Substitutions in a nanobody against an Actinoplanes GNAT acetyltransferase

The target is an acetyltransferase (GNAT) family protein from Actinoplanes.

Target sequence: MDQGGVLHIAYRGSEAVGFTVVVGAELVYLAVDPHSWGSGVGSALLAHVDAEARVAGFSELELWVIAGNERAIAVYERAGWTRTSNVKNGERRLVRQLTDD

Starting nanobody, numbered sequentially along the chain: EVQLVESGGGLVQPGGSLRLSCTASGMIFRNNSMGWYRQAPGNQRELAATISADGITTYADSVKGRFTISRDKNTVYLQMNSLKPEDTAVYYCHLAILFASGRYRHYWGQGTQVTVSS

All structures and outcomes here are computed, so every statement about binding rests on a prediction and none on a measurement.

1. Y104G removes an aromatic side chain from the binder's CDR3. The tyrosine lies against target L46, A47, D50 and R96 and hydrogen-bonds to the backbone of target S43. The calculation strongly disfavors the variant, and the starting design remains the running best. No reliable binding arrangement is found. Glycine probably leaves this stretch of target helix uncovered, and its flexibility may also loosen the loop.

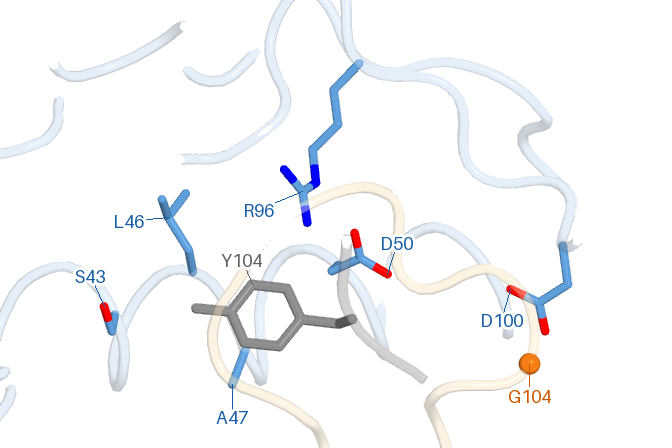
Y104G overlaid on the earlier pose, with the old side chain gray, the new residue orange, and target residues including S43, L46, A47, D50 and R96 blue. These views use one predicted model apiece and draw its polar contacts as dashes; the discussion ignores those that don't recur across predictions.

2. S33G takes the side chain off a CDR1 serine that only grazes target A47. This variant is heavily disfavored relative to the start and is dropped. The model cannot place it on the target with confidence. So small a contact hardly explains the loss, and the serine may matter more for the binder's local shape.

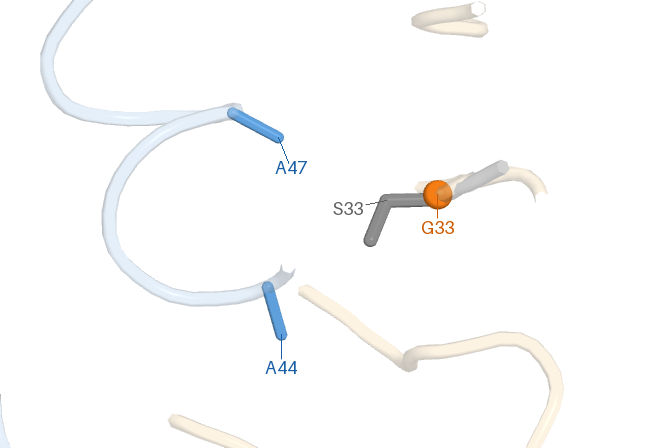
S33G overlaid on the earlier pose, near target A44 and A47.

3. I56A shortens a CDR2 side chain that nestles among target A10, R12, V41 and A44. The calculation disfavors it by a wide margin, so I56 stays. The predicted complex becomes uncertain. Isoleucine spans a largely nonpolar patch between a target strand and helix, and a lone methyl group is probably too short to reach both.

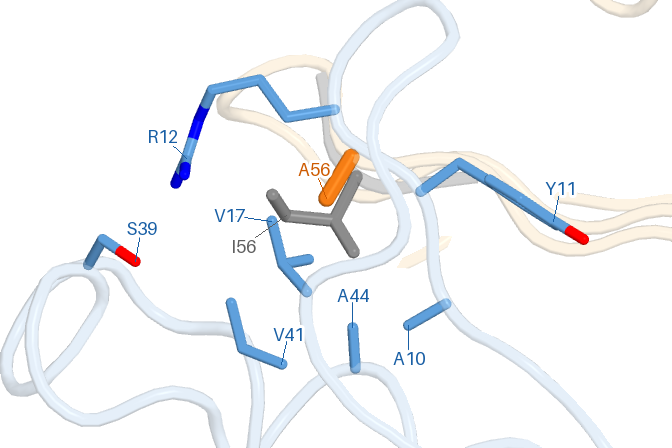
I56A overlaid on the earlier pose, among target A10, R12, V41 and A44.

4. S33R puts a long, positively charged side chain in place of the CDR1 serine at the edge of target A47. The variant is strongly disfavored and is not kept. There is no trustworthy pose from which to read new contacts. Arginine may be too large for the space, or its charge may end up buried without a partner.

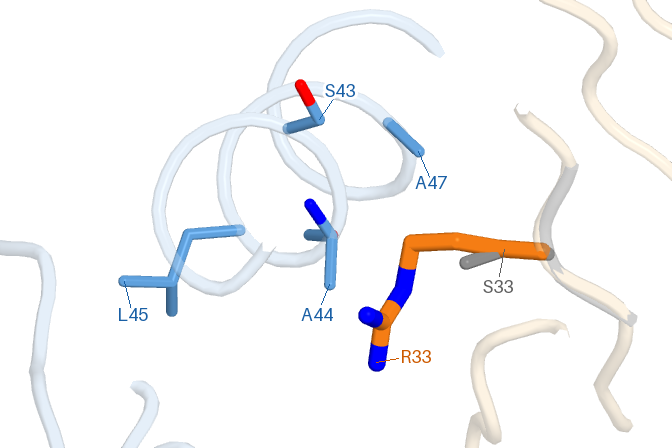
S33R overlaid on the earlier pose, beside target S43, A44, L45 and A47.

5. I56T keeps a branched side chain in CDR2 but makes it smaller and more polar where isoleucine meets target A10, R12, V41 and A44. Against the start, the calculation greatly disfavors it. The variant has no well-defined placement. Taken with I56A, this suggests that the patch needs nonpolar bulk and that branching alone is not enough.

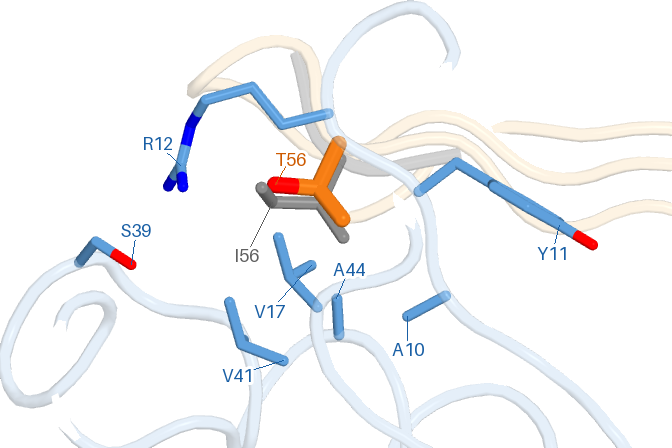
I56T overlaid on the earlier pose, with target A10, R12, V41 and A44 around it.

6. H106D introduces an acid into CDR3, where histidine hydrogen-bonds to target D50 and rests against D50, A51 and R54. It is strongly disfavored, leaving the start as the running best. The model offers no dependable complex. Aspartate lacks the ring's contact surface and cannot normally donate a side-chain hydrogen bond, and its charge may repel target D50.

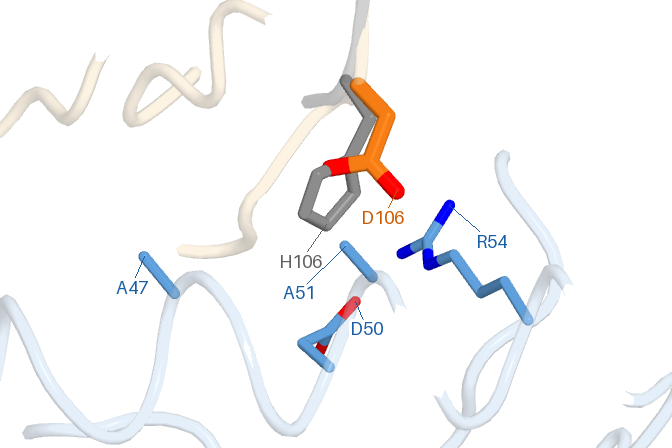
H106D overlaid on the earlier pose, facing target A47, D50, A51 and R54.

7. S33I places a branched, nonpolar side chain at the CDR1 site where serine brushes target A47. The calculation disfavors it sharply, and serine is retained. The docking is again uncertain. Smaller, charged and hydrophobic replacements all fare poorly, which points to a need for serine's size or hydroxyl, although its target contacts do not show why.

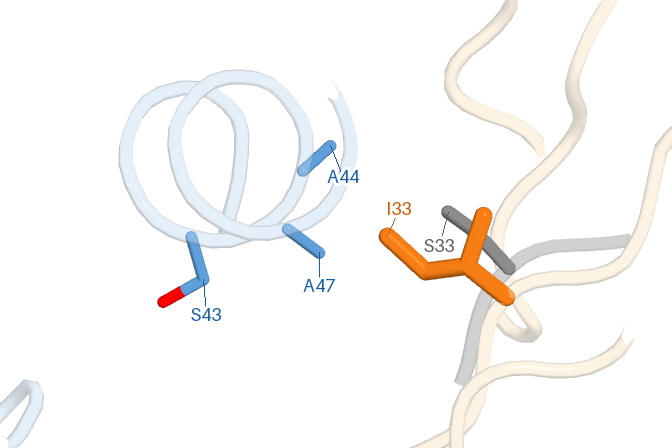
S33I near target S43, A44 and A47.

8. T57S removes a methyl group from a CDR2 residue that pairs backbone to backbone with target Y11, on a strand. The variant is disfavored, though less severely than the preceding ones, and is set aside. It yields no reliable pose. Serine has the same backbone groups, so the effect is probably indirect: threonine's branching favors an extended conformation and may hold this segment ready for pairing.

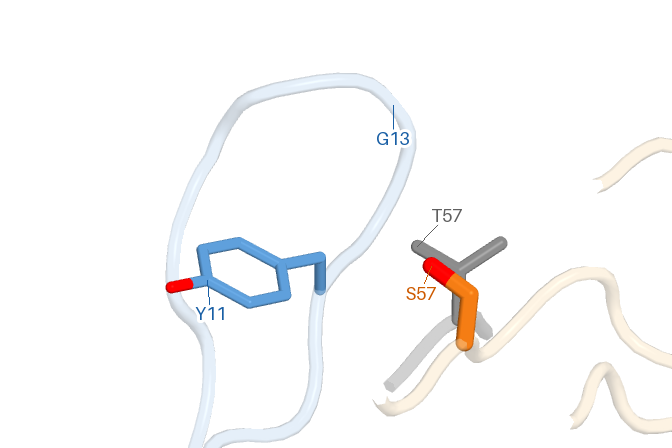
T57S beside target Y11 and G13.

9. T58I exchanges a hydroxyl for an ethyl group in CDR2, where threonine contacts target H8, I9 and H48. The calculation strongly favors this variant, and it becomes the running best. I58 touches target H8, A10, L45 and H48. Elsewhere, binder Y37 gains a hydrogen bond to target E52 and a contact with V55, while binder L47 loses target H8. Binder R103 gives up a hydrogen bond to the backbone of target T99 but is also no longer near the like charge of target R54. The likely main gain is a better hydrophobic fit between strand and helix, perhaps helped by these shifts.

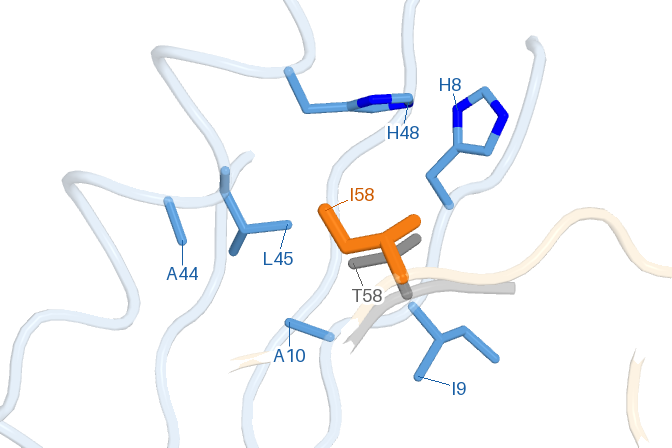
T58I among target H8, I9, A10, L45 and H48.

10. Y104R is made with I58 in place. In this design the CDR3 tyrosine covers target L46, A47, D50 and R96 and hydrogen-bonds to the backbone of A47. The calculation has no clear preference, so tyrosine stays. R104 keeps contact with target A47 and D50 and forms a salt bridge to D50, but it sits near the positive target R96. Binder N31 gains a hydrogen bond to target S43, and binder I58 loses target H8. Attraction and repulsion may roughly cancel. Set beside Y104G, the result suggests that reach along the helix matters more than aromaticity.

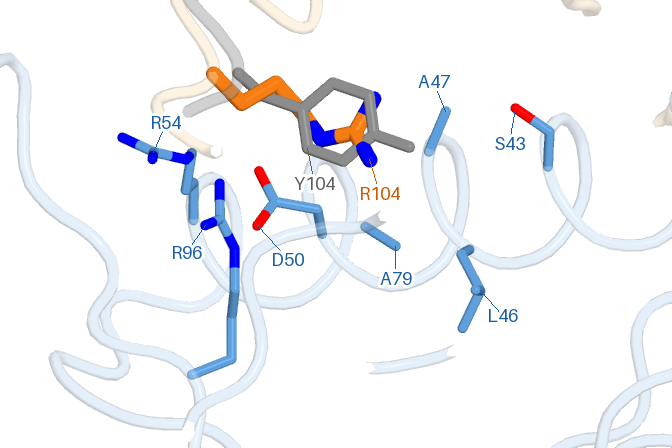
Y104R with target S43, A47, D50 and R96.

11. A96M lengthens a binder CDR3 residue that has no consistent contact with the target. The variant is favored by the calculation, and M96 joins I58 in the running best. The methionine reaches target A47 and A51. Binder R103 gains a hydrogen bond to the backbone of target D101, while binder I58 and H106 lose their packing against target L45 and D50, respectively. The two target alanines lie a helical turn apart and form a low, nonpolar surface, which a flexible hydrophobic chain probably covers well.

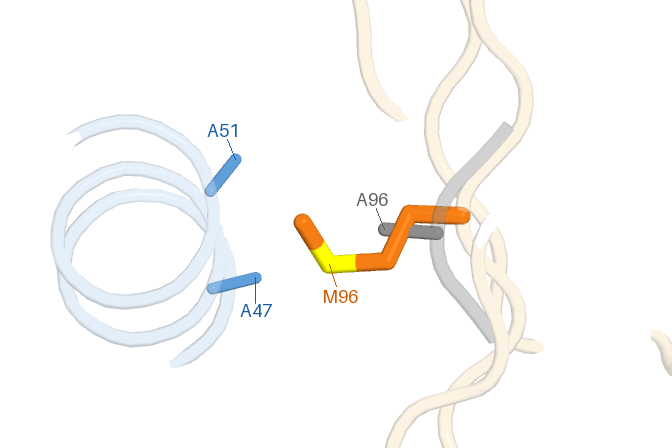
Binder substitution A96M opposite target A47 and A51.

12. G102V adds a branched side chain to a CDR3 glycine whose backbone hydrogen-bonds to target R96. The calculation disfavors the change, and glycine is kept. V102 touches target G80, but the bond to R96 is gone, as is the one from binder R103 to target D101. Valine probably restricts the backbone enough to turn the loop away from these partners.

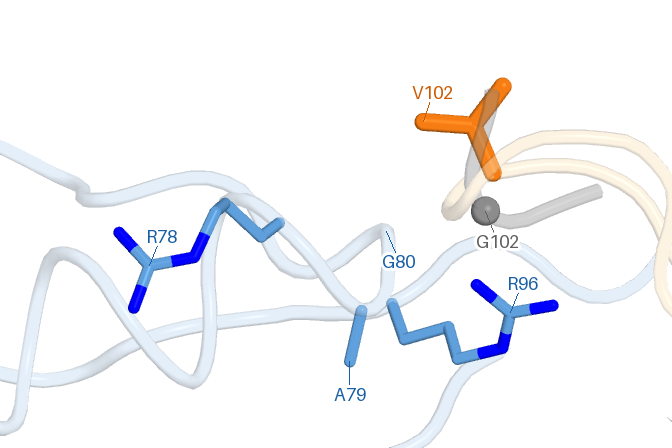
G102V near target R78, A79, G80 and R96.

13. H106D is now made in the design carrying I58 and M96, where the histidine hydrogen-bonds to target D50 and R54 and lies against A51 and R54. It is disfavored relative to the running best and is dropped. D106 forms a salt bridge with target R54 but loses D50 and A51, and binder Y104 trades target R96 for R54. The new charge pair apparently does not repay the lost contacts. The penalty is smaller than in variant 6, possibly because the adopted substitutions help hold the modelled complex together.

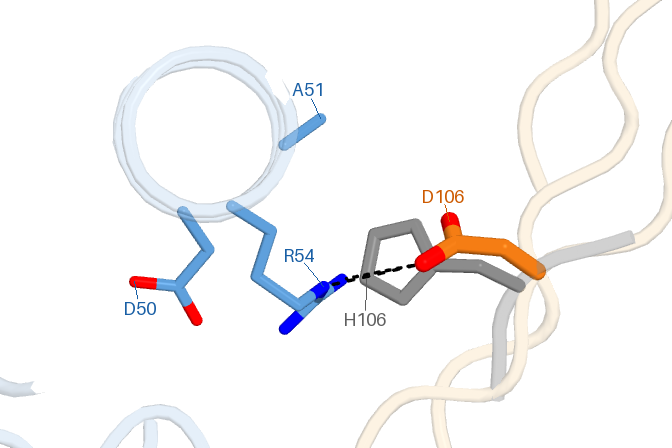
H106D beside target D50, A51 and R54.

14. I58D puts a negative charge in CDR2, where isoleucine now touches target H8, A10 and H48. The calculation strongly disfavors it, so I58 remains. No convincing complex is predicted. A carboxylate is costly to remove from water, and the neighboring target histidines do not appear to compensate at a site that seems to prefer nonpolar packing.

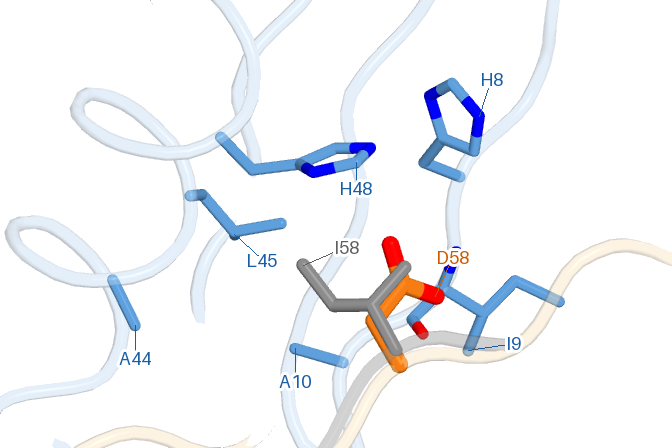
I58D overlaid on the earlier pose, among target H8, A10, L45 and H48.

15. H106Y substitutes a larger ring for the CDR3 histidine that bonds to target D50 and R54 and rests on A51 and R54. The variant is neither favored nor disfavored, and histidine stays. Y106 preserves the packing and the hydrogen bond to target D50, and it bonds to the backbone of A51 instead of to R54. Binder R103 loses its link to target D101. In light of the aspartate results, a ring that can donate a hydrogen bond seems to be what suits this position.

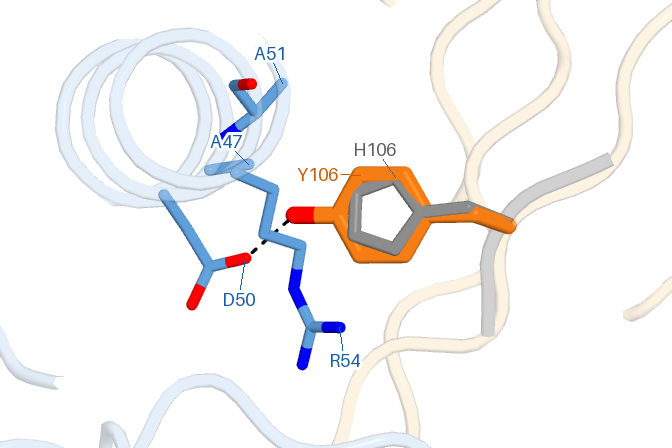
H106Y facing target A47, D50, A51 and R54.

16. A53V enlarges a CDR2 residue that makes no persistent contact with the target. The calculation favors it, and the running best now carries V53, I58 and M96. Valine makes no lasting contact either, and the only change at the interface is the loss of the bond from binder R103 to target D101. The contacts do not explain the gain, though valine may steady the shape of CDR2.

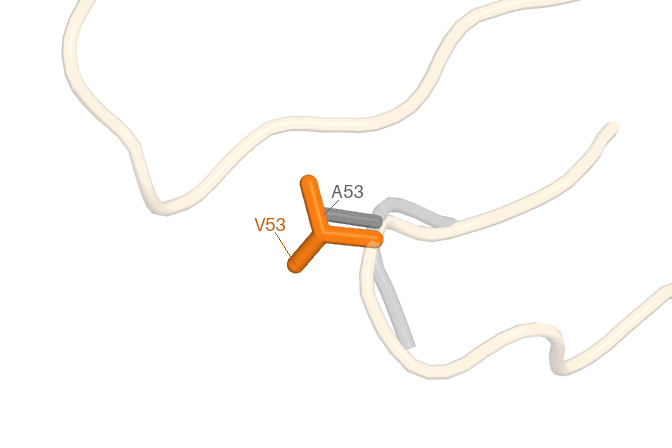
A53V, with no target residue close enough to be drawn.

17. S52T adds a methyl group to a binder CDR2 serine that lightly touches target A44. The result is about level with the running best, which is unchanged. Threonine likewise only skims A44. In the binder framework, R45 gains a contact with target V55 and L47 with target H8, while in CDR2, I56 loses target R12. The extra methyl seems to be tolerated without adding useful contact of its own.

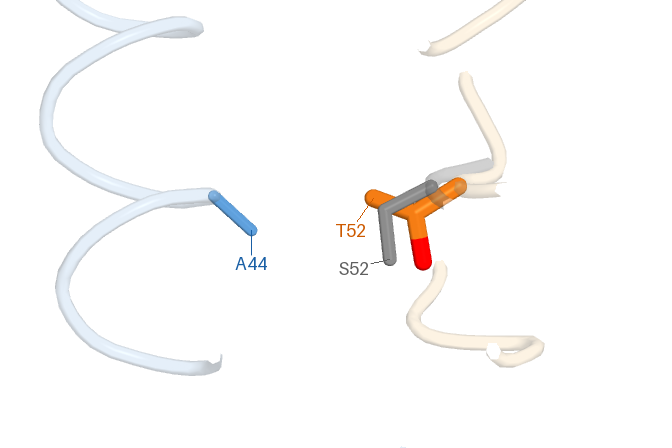
Binder substitution S52T near target A44.

18. I58N places a neutral, polar amide in CDR2, where isoleucine sits against target A10 and H48. The variant is heavily disfavored by the calculation and is not kept. Its position on the target cannot be predicted reliably. Since asparagine fares poorly just as aspartate does, charge alone is unlikely to be the problem. Both lack the branching next to the backbone and the nonpolar surface that threonine supplies in part and isoleucine more fully.

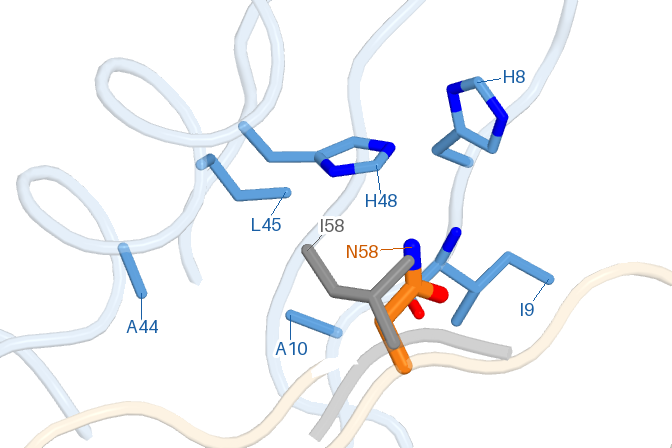
I58N overlaid on the earlier pose, with target H8, A10, L45 and H48.

The best design overall carries A53V, T58I and A96M. The calculation strongly favors it over the start, and its interface is predicted with confidence.

Final sequence: EVQLVESGGGLVQPGGSLRLSCTASGMIFRNNSMGWYRQAPGNQRELAATISVDGITIYADSVKGRFTISRDKNTVYLQMNSLKPEDTAVYYCHLMILFASGRYRHYWGQGTQVTVSS

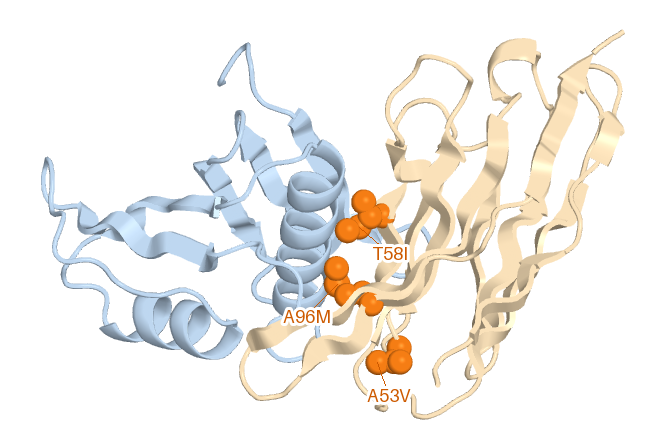
The whole final complex, with the target pale blue, the binder pale orange and the side chains changed by A53V, T58I and A96M as orange spheres.

Against this target, the predictions favor a binder that covers the helix from V41 to V55 and pairs with the neighboring strand at Y11. In CDR2, they prefer isoleucine at both 56 and 58 to fill the space between helix and strand, and threonine at 57, where the backbones pair. In CDR3, they favor methionine at binder position 96 over target A47 and A51, and glycine at 102, whose backbone bonds to target R96. Binder position 104 appears to need a large side chain, with tyrosine and arginine about equal, and 106 a hydrogen-bonding ring, either histidine or tyrosine. Valine at binder 53 and serine at 33 are also preferred, for reasons the contacts leave open. Binder L98 and the framework residues Y37, L47, K64 and W108 complete the modelled interface, but no variant tests them.

The predictions argue against shrinking binder I56, putting aspartate or asparagine at 58, removing the branch at 57, stripping the side chain from 104, placing valine at 102, or replacing S33 with glycine or a bulky residue. They also give little reason to trade packing for a salt bridge: the one made from binder 104 brings no net gain, and the aspartate that makes one from 106 is disfavored.